Designing an antibody against the phosphocarrier protein HPr

How does an antibody hold a surface where greasy side chains lie among polar and charged ones? Burying hydrocarbon releases water, but any polar group buried with it needs a new partner. The site on HPr, a phosphocarrier protein from Eubacteriales, poses this problem across helices, strands and loops. All structures and outcomes here are computed, so each verdict on binding is a prediction from a modelled interface, with no measurement behind it.

Target sequence: MSQIRIKLNETADVREFVKAAEKCDFDVDICYGSAMVDAKSILGIISLGLAKILTVQCHGENKDFVREISKFAVA

Starting antibody Fv, heavy and light variable domains: VH: EVQLVESGGGVVQPGGSLRLSCAVSGFTFSKYTMHWVRQAPGKGLDWVSLISSNGNNKYYADSVKGRFTISRDSSKNSLYLQMNSLRTEDTALYYCAKVLVEDLPRPLYIFDIWGQGTMVTVSS VL: DIQMTQSPSSLSASVGDRVTITCRASQSGGILVNWYQQKPGKAPKLLIYVNFLLQSGVPSRFSGSGSGTDFTLTISSLQPEDFATYYCQQANVLPVTFGPGTKVDIK

Backbone model:
Amino acid sequence: MSQIRIKLNETADVREFVKAAEKCDFDVDICYGSAMVDAKSILGIISLGLAKILTVQCHGENKDFVREISKFAVA
Amino acid sequence: EVQLVESGGGVVQPGGSLRLSCAVSGFTFSKYTMHWVRQAPGKGLDWVSLISSNGNNKYYADSVKGRFTISRDSSKNSLYLQMNSLRTEDTALYYCAKVLVEDLPRPLYIFDIWGQGTMVTVSS
Amino acid sequence: DIQMTQSPSSLSASVGDRVTITCRASQSGGILVNWYQQKPGKAPKLLIYVNFLLQSGVPSRFSGSGSGTDFTLTISSLQPEDFATYYCQQANVLPVTFGPGTKVDIK
Repeated sequence: MSQIRIKLNETADVREFVKAAEKCDFDVDICYGSAMVDAKSILGIISLGLAKILTVQCHGENKDFVREISKFAVA
Repeated sequence: EVQLVESGGGVVQPGGSLRLSCAVSGFTFSKYTMHWVRQAPGKGLDWVSLISSNGNNKYYADSVKGRFTISRDSSKNSLYLQMNSLRTEDTALYYCAKVLVEDLPRPLYIFDIWGQGTMVTVSS
Repeated sequence: DIQMTQSPSSLSASVGDRVTITCRASQSGGILVNWYQQKPGKAPKLLIYVNFLLQSGVPSRFSGSGSGTDFTLTISSLQPEDFATYYCQQANVLPVTFGPGTKVDIK
């Protein structure tokens, strides 16, 4: 399981992120504090809050996905 | 078929009371937060109140706080609004509304199904 | 409280015209907006939710966009059945608040 920290500032970022996550054949979760949602759920991610630092948890490996979402990554 | 049917509206004098009902069918009532929204004749939409799916959390617009009480009875598939100390500015068509989605980390107030409303007229 | 304003308050347009309605929130910070259509004597009908998602059964000529404090509803080719009043509503802050409405009349 790998973890990546990201920030999605507007709804267009969420749509792009979900599109990338949908290409994964494994589960991807997004967490904020104790809250966890399916990374393939637009409404789930939006409900966590725009412009928050979120943690992406991948239950597999996809180097194309990691590359695609790197534009949203934070340190 | 999902239906929300409001009833209990009428004409009352200022200071009077009314109890509105909303009969629910076509979905699992106990799973959804419910809202009241009103619309004065020729005016826009004005949010009134919500009650959580389990009935434990209630919120009110400042204009009705202390005068209106929202409640629900899941065994009767019914939502209620008790309106006390009514004022002329409470005159409106009162809708009940259902949220589209529940069980999110933070709530989203999206009203996918509305009733047709019940008219409340407060006049001397 | 988040105040919602709309522009214009009313408009007239011809069938086939592109119509844009603007909604503005009084505060920024992740505000999400829904759009409703209301015809005379009828309850509001959900069109667009969380800025851009189209409700099931709503024609694709309706679209939504925006972020921050500025949000738009667009009707790409106005139809006779689209005469109505349109309301924006911020979706994620209590108390729930609506814009004052935009009335669309067909010429």

Numbering runs sequentially along each chain. Antibody residues are marked heavy or light, and the CDRs are its binding loops. At the start, CDR-H3 lies against target A35, V37, L43, S47 and L48, while the light chain meets target T11, R15, I42, L43 and I46. Each mutant is made from, and compared with, the best design so far.

1. Problem: What does heavy R106A, in CDR-H3, do? Solution: The mutant ranks about level, and the starting design stays. Arginine hydrogen-bonds to the backbone of target L48, whereas alanine only grazes target S47. In this setting the bond seems to add little, perhaps because it barely repays the cost of taking a charged group out of water.

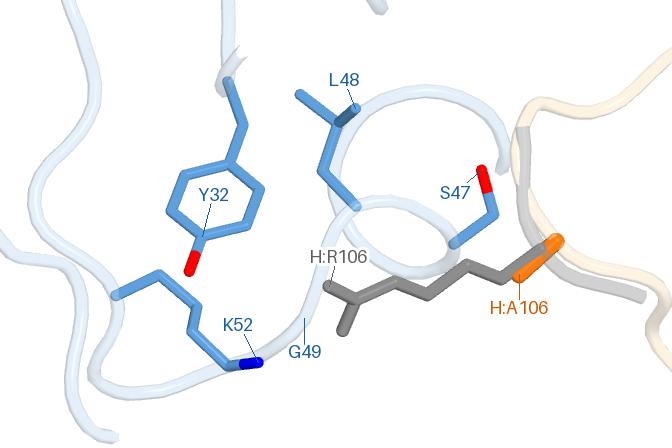
Heavy R106A near target S47, L48 and G49, with the old side chain gray, the new one orange and target residues blue. Dashes in these pictures mark polar contacts in a single prediction; the text goes by what most predictions agree on, which may be fewer bonds.

2. Problem: How does heavy T33A + heavy P105F, in CDR-H1 and CDR-H3, fare? Solution: The modelled interface improves, and both replacements are carried forward. Heavy 33 has no lasting contact either way. Proline at heavy 105 rests on target A35, V37 and L48; phenylalanine covers Y32, A35, S47 and L48, and its backbone hydrogen-bonds to S47. Heavy L104 also gains target L43. The broader ring may help, but the credit cannot be divided between the replacements.

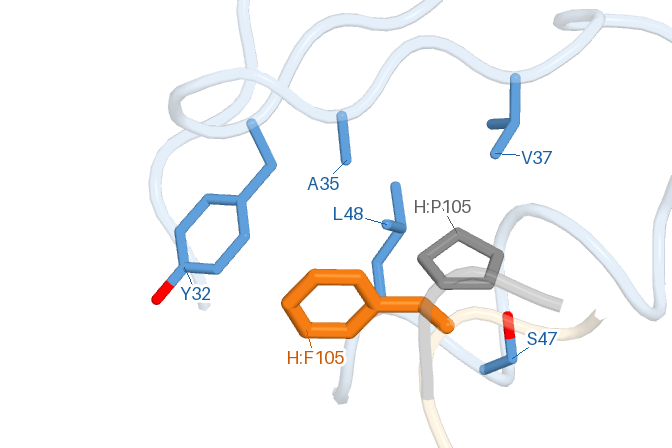
Heavy P105F with target Y32, A35, V37, S47 and L48.

3. Problem: What follows from heavy L104N in CDR-H3? Solution: This mutant ranks lower and is dropped. Leucine lies against target L43 and S47, but the similarly sized, polar asparagine finds no stable partner. Heavy F105 loses its backbone bond to target S47 and light L32 leaves target I46, although heavy L108 picks up S47. An amide probably makes a poor cover for this greasy helix.

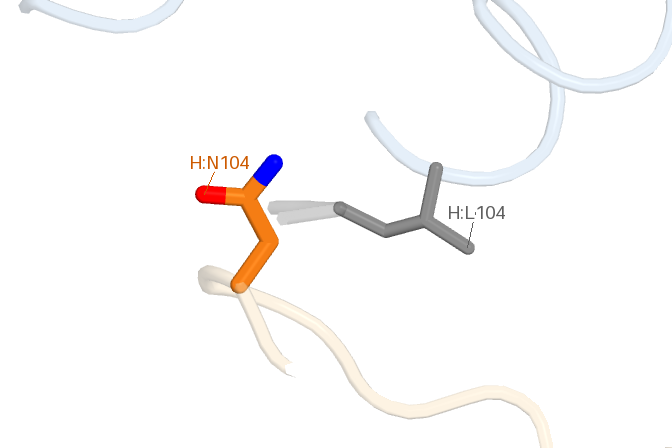
Heavy L104N, with the old binder laid onto the new pose.

4. Problem: What about heavy V101W + light F52N, in CDR-H3 and CDR-L2? Solution: The modelled interface deteriorates sharply, and the pair is discarded. Heavy V101 had touched target L43, and light F52 had covered target T11, R15 and I42. The mutant cannot be placed reliably, so its contacts are unknown. Crowding by tryptophan, loss of the phenyl ring, or both could be responsible.

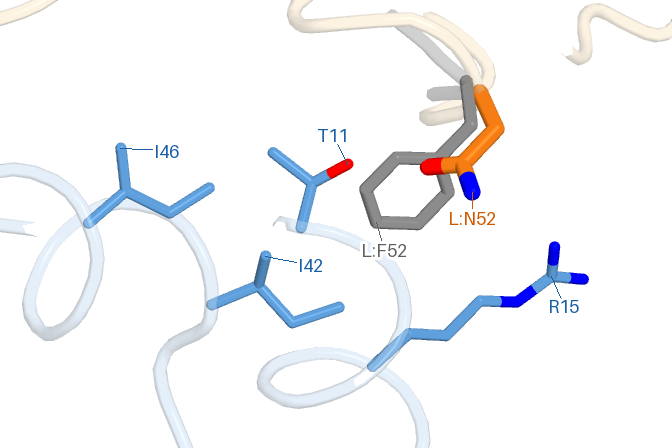
Light F52N with target T11, R15, I42 and I46.

5. Problem: How does heavy L104G compare? Solution: It ranks lower, so leucine stays. Glycine has no side chain to lay against target L43 and S47. Its neighbours shift too: heavy F105 loses target L48 and its bond to S47, and heavy R106 trades its bond to L48 for contact with target G49. As with asparagine, removing leucine appears to unsettle the surrounding loop.

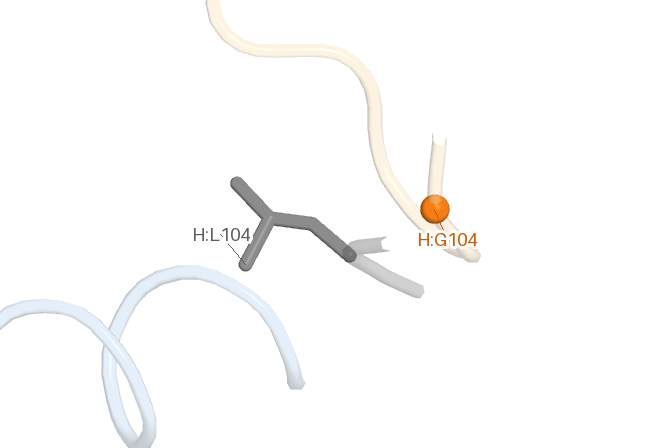
Heavy L104G, with the old binder laid onto the new pose.

6. Problem: What comes of heavy L104V + light L53I, the latter in CDR-L2? Solution: The modelled interface deteriorates, and neither replacement is kept. The shorter valine keeps no steady hold on target L43 or S47. Isoleucine at light 53 retains target I42 but gives up L43. Both residues remain hydrophobic, which suggests that reach and branching matter too, though their effects are not separated.

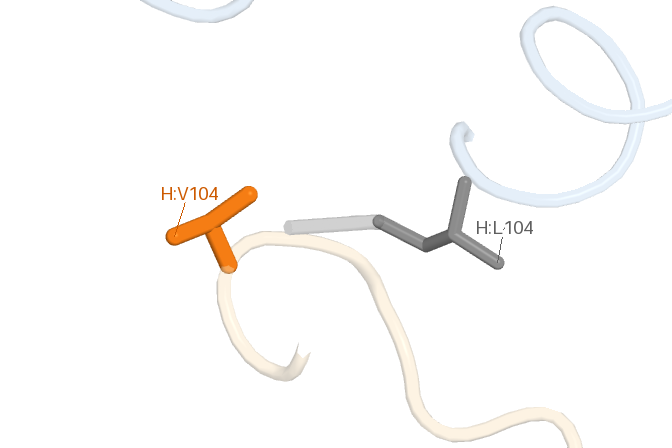
Heavy L104V, with the old binder laid onto the new pose.

7. Problem: Where does heavy F105V + light V50L, the latter in CDR-L2, rank? Solution: It ranks far lower and is set aside. Heavy F105 had spanned target Y32, A35, S47 and L48, while light V50 sat on target L43 and I46. No trustworthy pose emerges for the mutant. One side chain shrinks as the other grows, and either could spoil the fit.

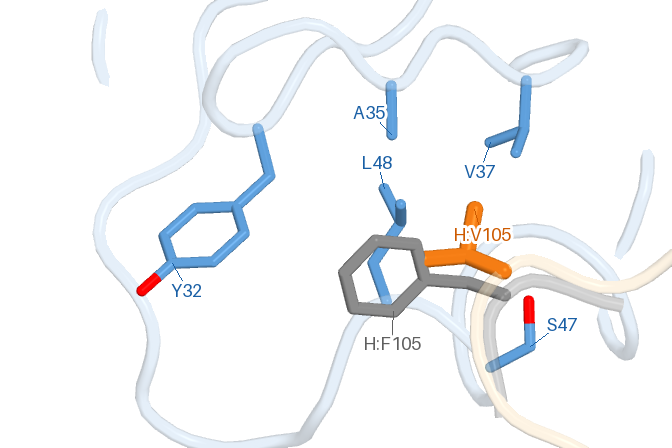
Heavy F105V with target Y32, A35, V37, S47 and L48.

8. Problem: What happens with light Y49S, in the framework just before CDR-L2? Solution: The ranking hardly moves, and the best design so far keeps its tyrosine. The ring touches target L43, which serine does not. However, heavy L108 and I110 now meet L43, and heavy R106 gains a bond to the backbone of target S47. These contacts may make up for the missing ring.

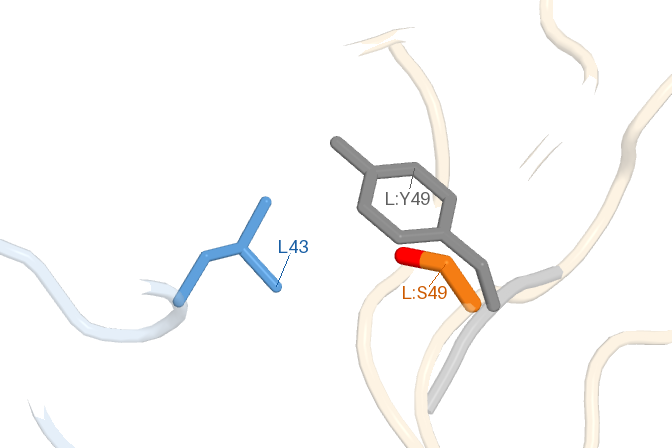
Light Y49S with target L43.

9. Problem: What is the effect of heavy V99E, at the base of CDR-H3? Solution: The mutant ranks higher and becomes the best design so far. Neither valine nor glutamate holds the target directly. Elsewhere, heavy F105 gains target V37, heavy R106 bonds to the backbone of target I46, and heavy L108 reaches target S47. Meanwhile heavy V101 leaves target L43, and heavy L104 leaves L43 and S47. Glutamate may reposition the loop, but this mixed exchange does not itself explain the gain.

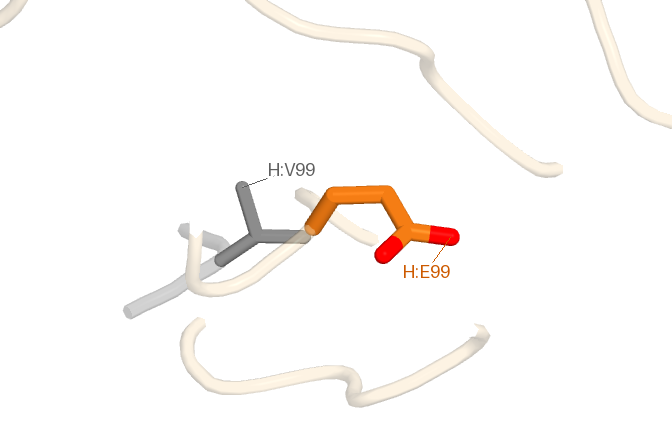
A close-up of heavy V99E.

10. Problem: What does heavy R106A do in the present background? Solution: This time the modelled interface deteriorates, and arginine is retained. It now hydrogen-bonds to the backbone of target I46 and S47, while alanine makes no lasting contact. Backbone carbonyls near the end of a helix are natural partners for arginine. The contrast with mutant 1 suggests that its value depends on how the loop presents it.

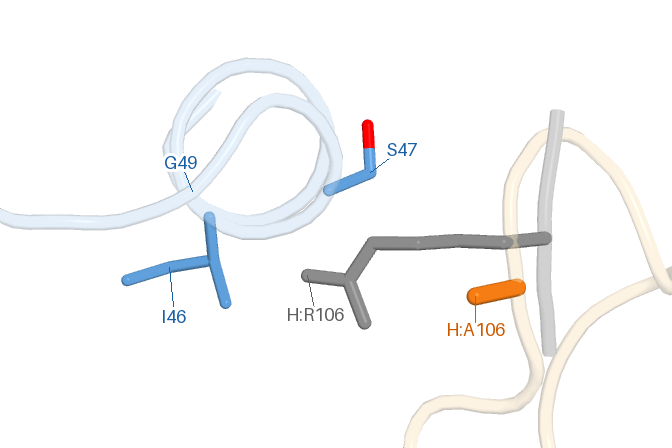
Heavy R106A with target I46, S47 and G49.

11. Problem: How does light F52D fare? Solution: The mutant ranks much lower and is rejected. Aspartate forms a salt bridge with target R15, but gives up the ring's packing on target T11, R15 and I42. Light V50 and L53 also lose target L43. An ion pair that competes with water is probably a poor exchange for broad nonpolar contact.

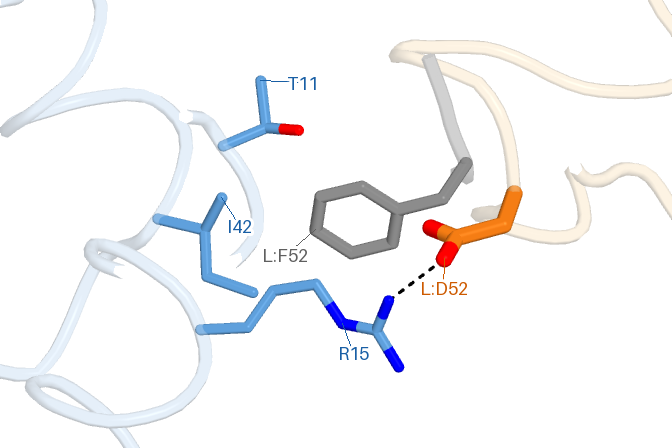
Light F52D with target T11, R15 and I42.

12. Problem: What results from light V50Y? Solution: The modelled interface deteriorates greatly, so valine remains. Valine touches target L43; tyrosine touches L43 and I46, while heavy F105 loses target V37. The added contact does not predict the outcome. A bulky ring here may wedge the partners out of alignment, a reading compatible with mutant 7, which also enlarges this position.

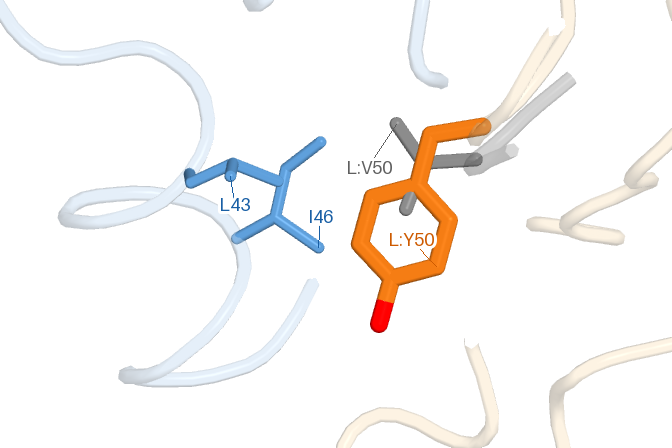
Light V50Y with target L43 and I46.

13. Problem: What about light G30N + light N51S, in CDR-L1 and CDR-L2? Solution: The pair ranks far lower and is not kept. Light G30 only brushes target N9, E10 and L50, whereas asparagine settles against L50. Light N51 packs against target T11 and hydrogen-bonds to it, but the shorter serine scarcely reaches it. Light L32 also loses target I46, and light L53 loses target L43. The missing bond is a plausible cause, as is lost backbone freedom at light 30.

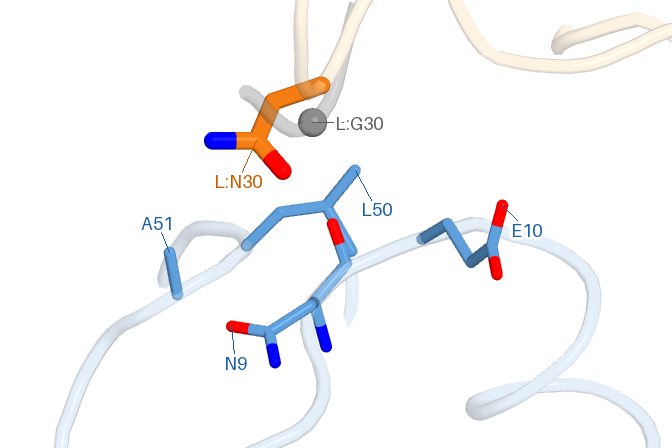
Light G30N with target N9, E10, L50 and A51.

14. Problem: How does heavy F105A + light G29Q, the latter in CDR-L1, compare? Solution: The modelled interface deteriorates severely, and the mutant is dropped. Heavy F105 had covered target A35 and V37, and light G29 had no regular contact. The new pose is too uncertain to interpret. Alanine may leave the strand patch uncovered, but glutamine could also distort its own loop.

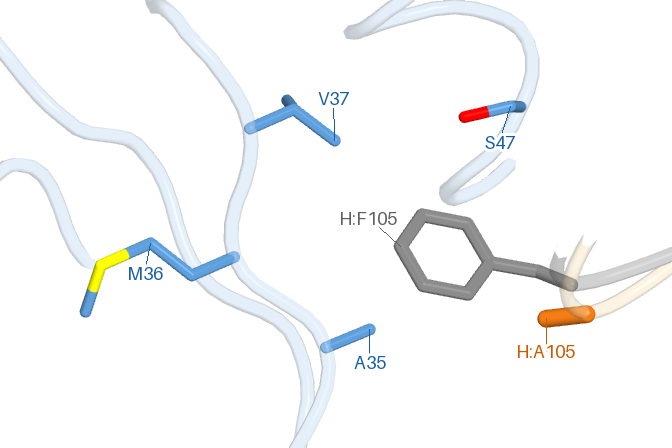
Heavy F105A with target A35, M36, V37 and S47, the variant laid onto the earlier design's pose.

15. Problem: What follows from heavy F105Q + light G30N? Solution: This mutant ranks much lower and is discarded. Glutamine touches target A35, S47 and L48 but not V37. Light N30 meets target L50 and bonds to the backbone of target N9. Heavy L104 and R106 gain packing on target S47, and heavy L108 on target L43, yet R106 loses its bond to target I46 and light L53 leaves L43. A polar amide may suit the strand patch poorly, though G30N, shared with mutant 13, is also suspect.

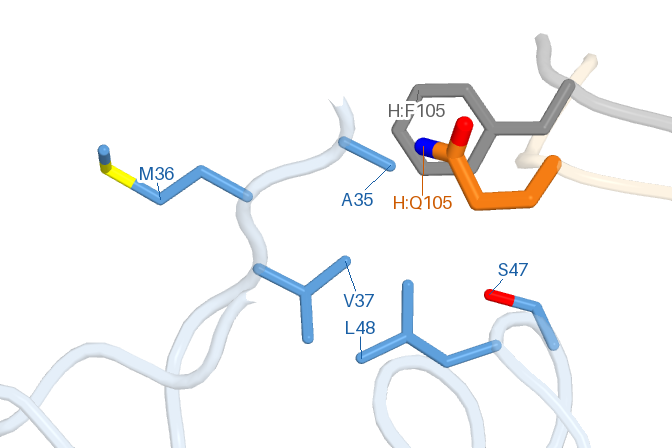
Heavy F105Q with target A35, M36, V37, S47 and L48.

16. Problem: What does light L32P, in CDR-L1, do? Solution: The modelled interface improves, making this the best design so far. Leucine rests on target I46, while proline only skims T11 and I46. In the framework, light S67 now meets target E10, and the backbone of light G68 hydrogen-bonds to it. Heavy L108 gains target L43 as light L53 loses it. The compact, rigid proline may let the light chain settle closer to the target's E10 loop.

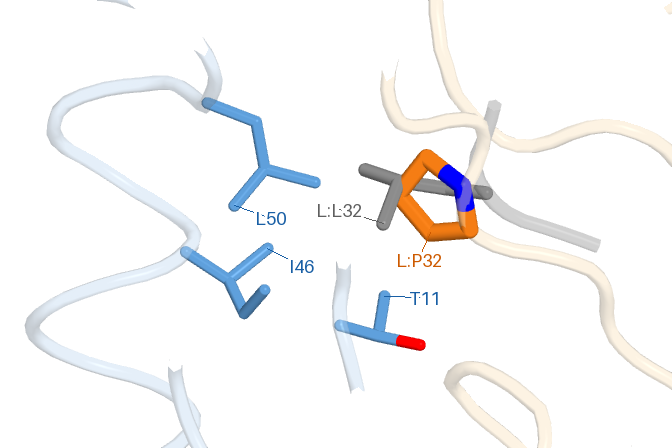
Light L32P with target T11, I46 and L50.

17. Problem: Where does heavy R106Y + light V96P, the latter in CDR-L3, rank? Solution: It falls far lower, and both replacements are dropped. Tyrosine just grazes target S47, without arginine's bonds to the I46 and S47 backbone. Light 96 has no steady contact in either form, and light G68 loses its bond to target E10. Losing arginine fits mutant 10, but an indirect effect of proline may add to the damage.

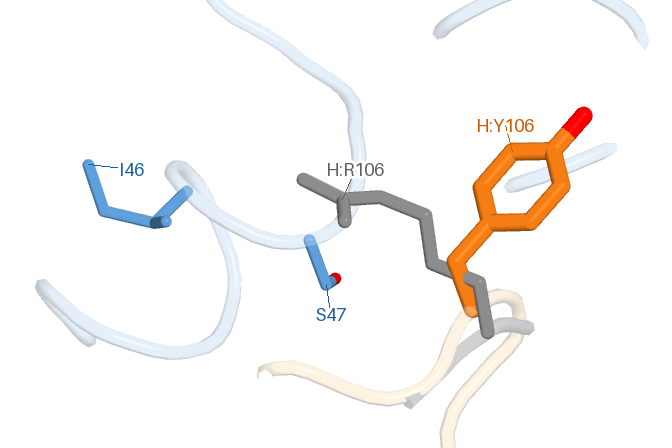
Heavy R106Y with target I46 and S47.

18. Problem: What comes of heavy F105P + light I31L, the latter in CDR-L1? Solution: The mutant ranks higher, and both replacements are kept. Proline, the starting residue at heavy 105, covers target A35 and V37 as phenylalanine does. Light I31 brushes target T11, and leucine brushes target L50 as well. Heavy L104 and R106 gain packing on target S47, and heavy L108 on target I46. Proline may shape the loop to fit the helix, although neither replacement is tested alone.

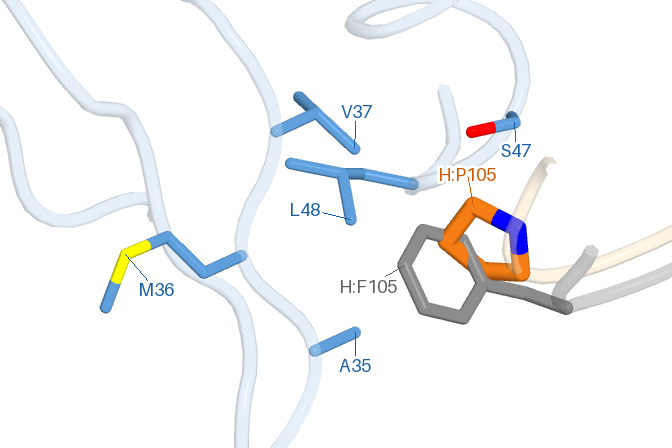
Heavy F105P with target A35, M36, V37, S47 and L48.

Mutant 18 is the best design overall. It carries heavy T33A + heavy V99E + light I31L + light L32P, has a confidently modelled interface, and ranks far higher than the start in predicted binding.

Final sequence: VH: EVQLVESGGGVVQPGGSLRLSCAVSGFTFSKYAMHWVRQAPGKGLDWVSLISSNGNNKYYADSVKGRFTISRDSSKNSLYLQMNSLRTEDTALYYCAKELVEDLPRPLYIFDIWGQGTMVTVSS VL: DIQMTQSPSSLSASVGDRVTITCRASQSGGLPVNWYQQKPGKAPKLLIYVNFLLQSGVPSRFSGSGSGTDFTLTISSLQPEDFATYYCQQANVLPVTFGPGTKVDIK

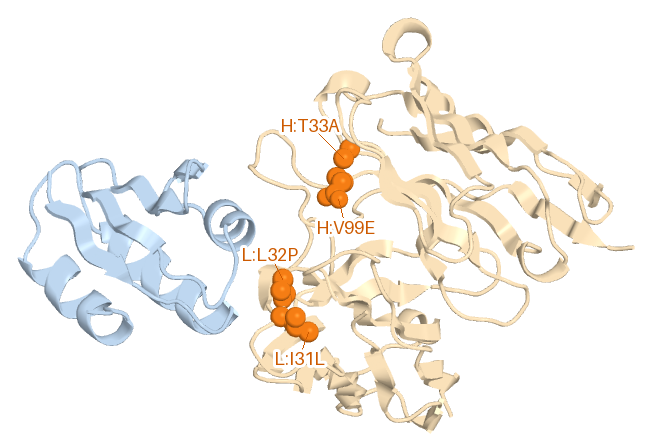
The whole final complex, with the target pale blue, the binder pale orange and side chains that differ from the start as orange spheres.

What does this target want? The predictions favor nonpolar cover for the helix bearing target I42, L43, I46 and S47: leucines at heavy 104, heavy 108 and light 53, a small valine at light 50, and a phenyl ring at light 52 that also spans target T11 and R15. Over target A35 and V37, they favor designs with proline or phenylalanine at heavy 105.

The favored polar contacts are arginine at heavy 106 bonding to the target's I46 and S47 backbone, asparagine at light 51 bonding to target T11, and the light G68 backbone bonding to target E10. Glutamate at heavy 99 and proline at light 32 each help, probably by positioning other residues.

The predictions argue against shortening heavy L104 or making it polar, enlarging light V50, trading light F52 for a salt bridge, and removing heavy R106 once it is bonded to the helix. Replacing light G29 or G30 also calls for caution, though those replacements are tested only alongside others. Above all, they favor the fit of the whole interface over any single added contact.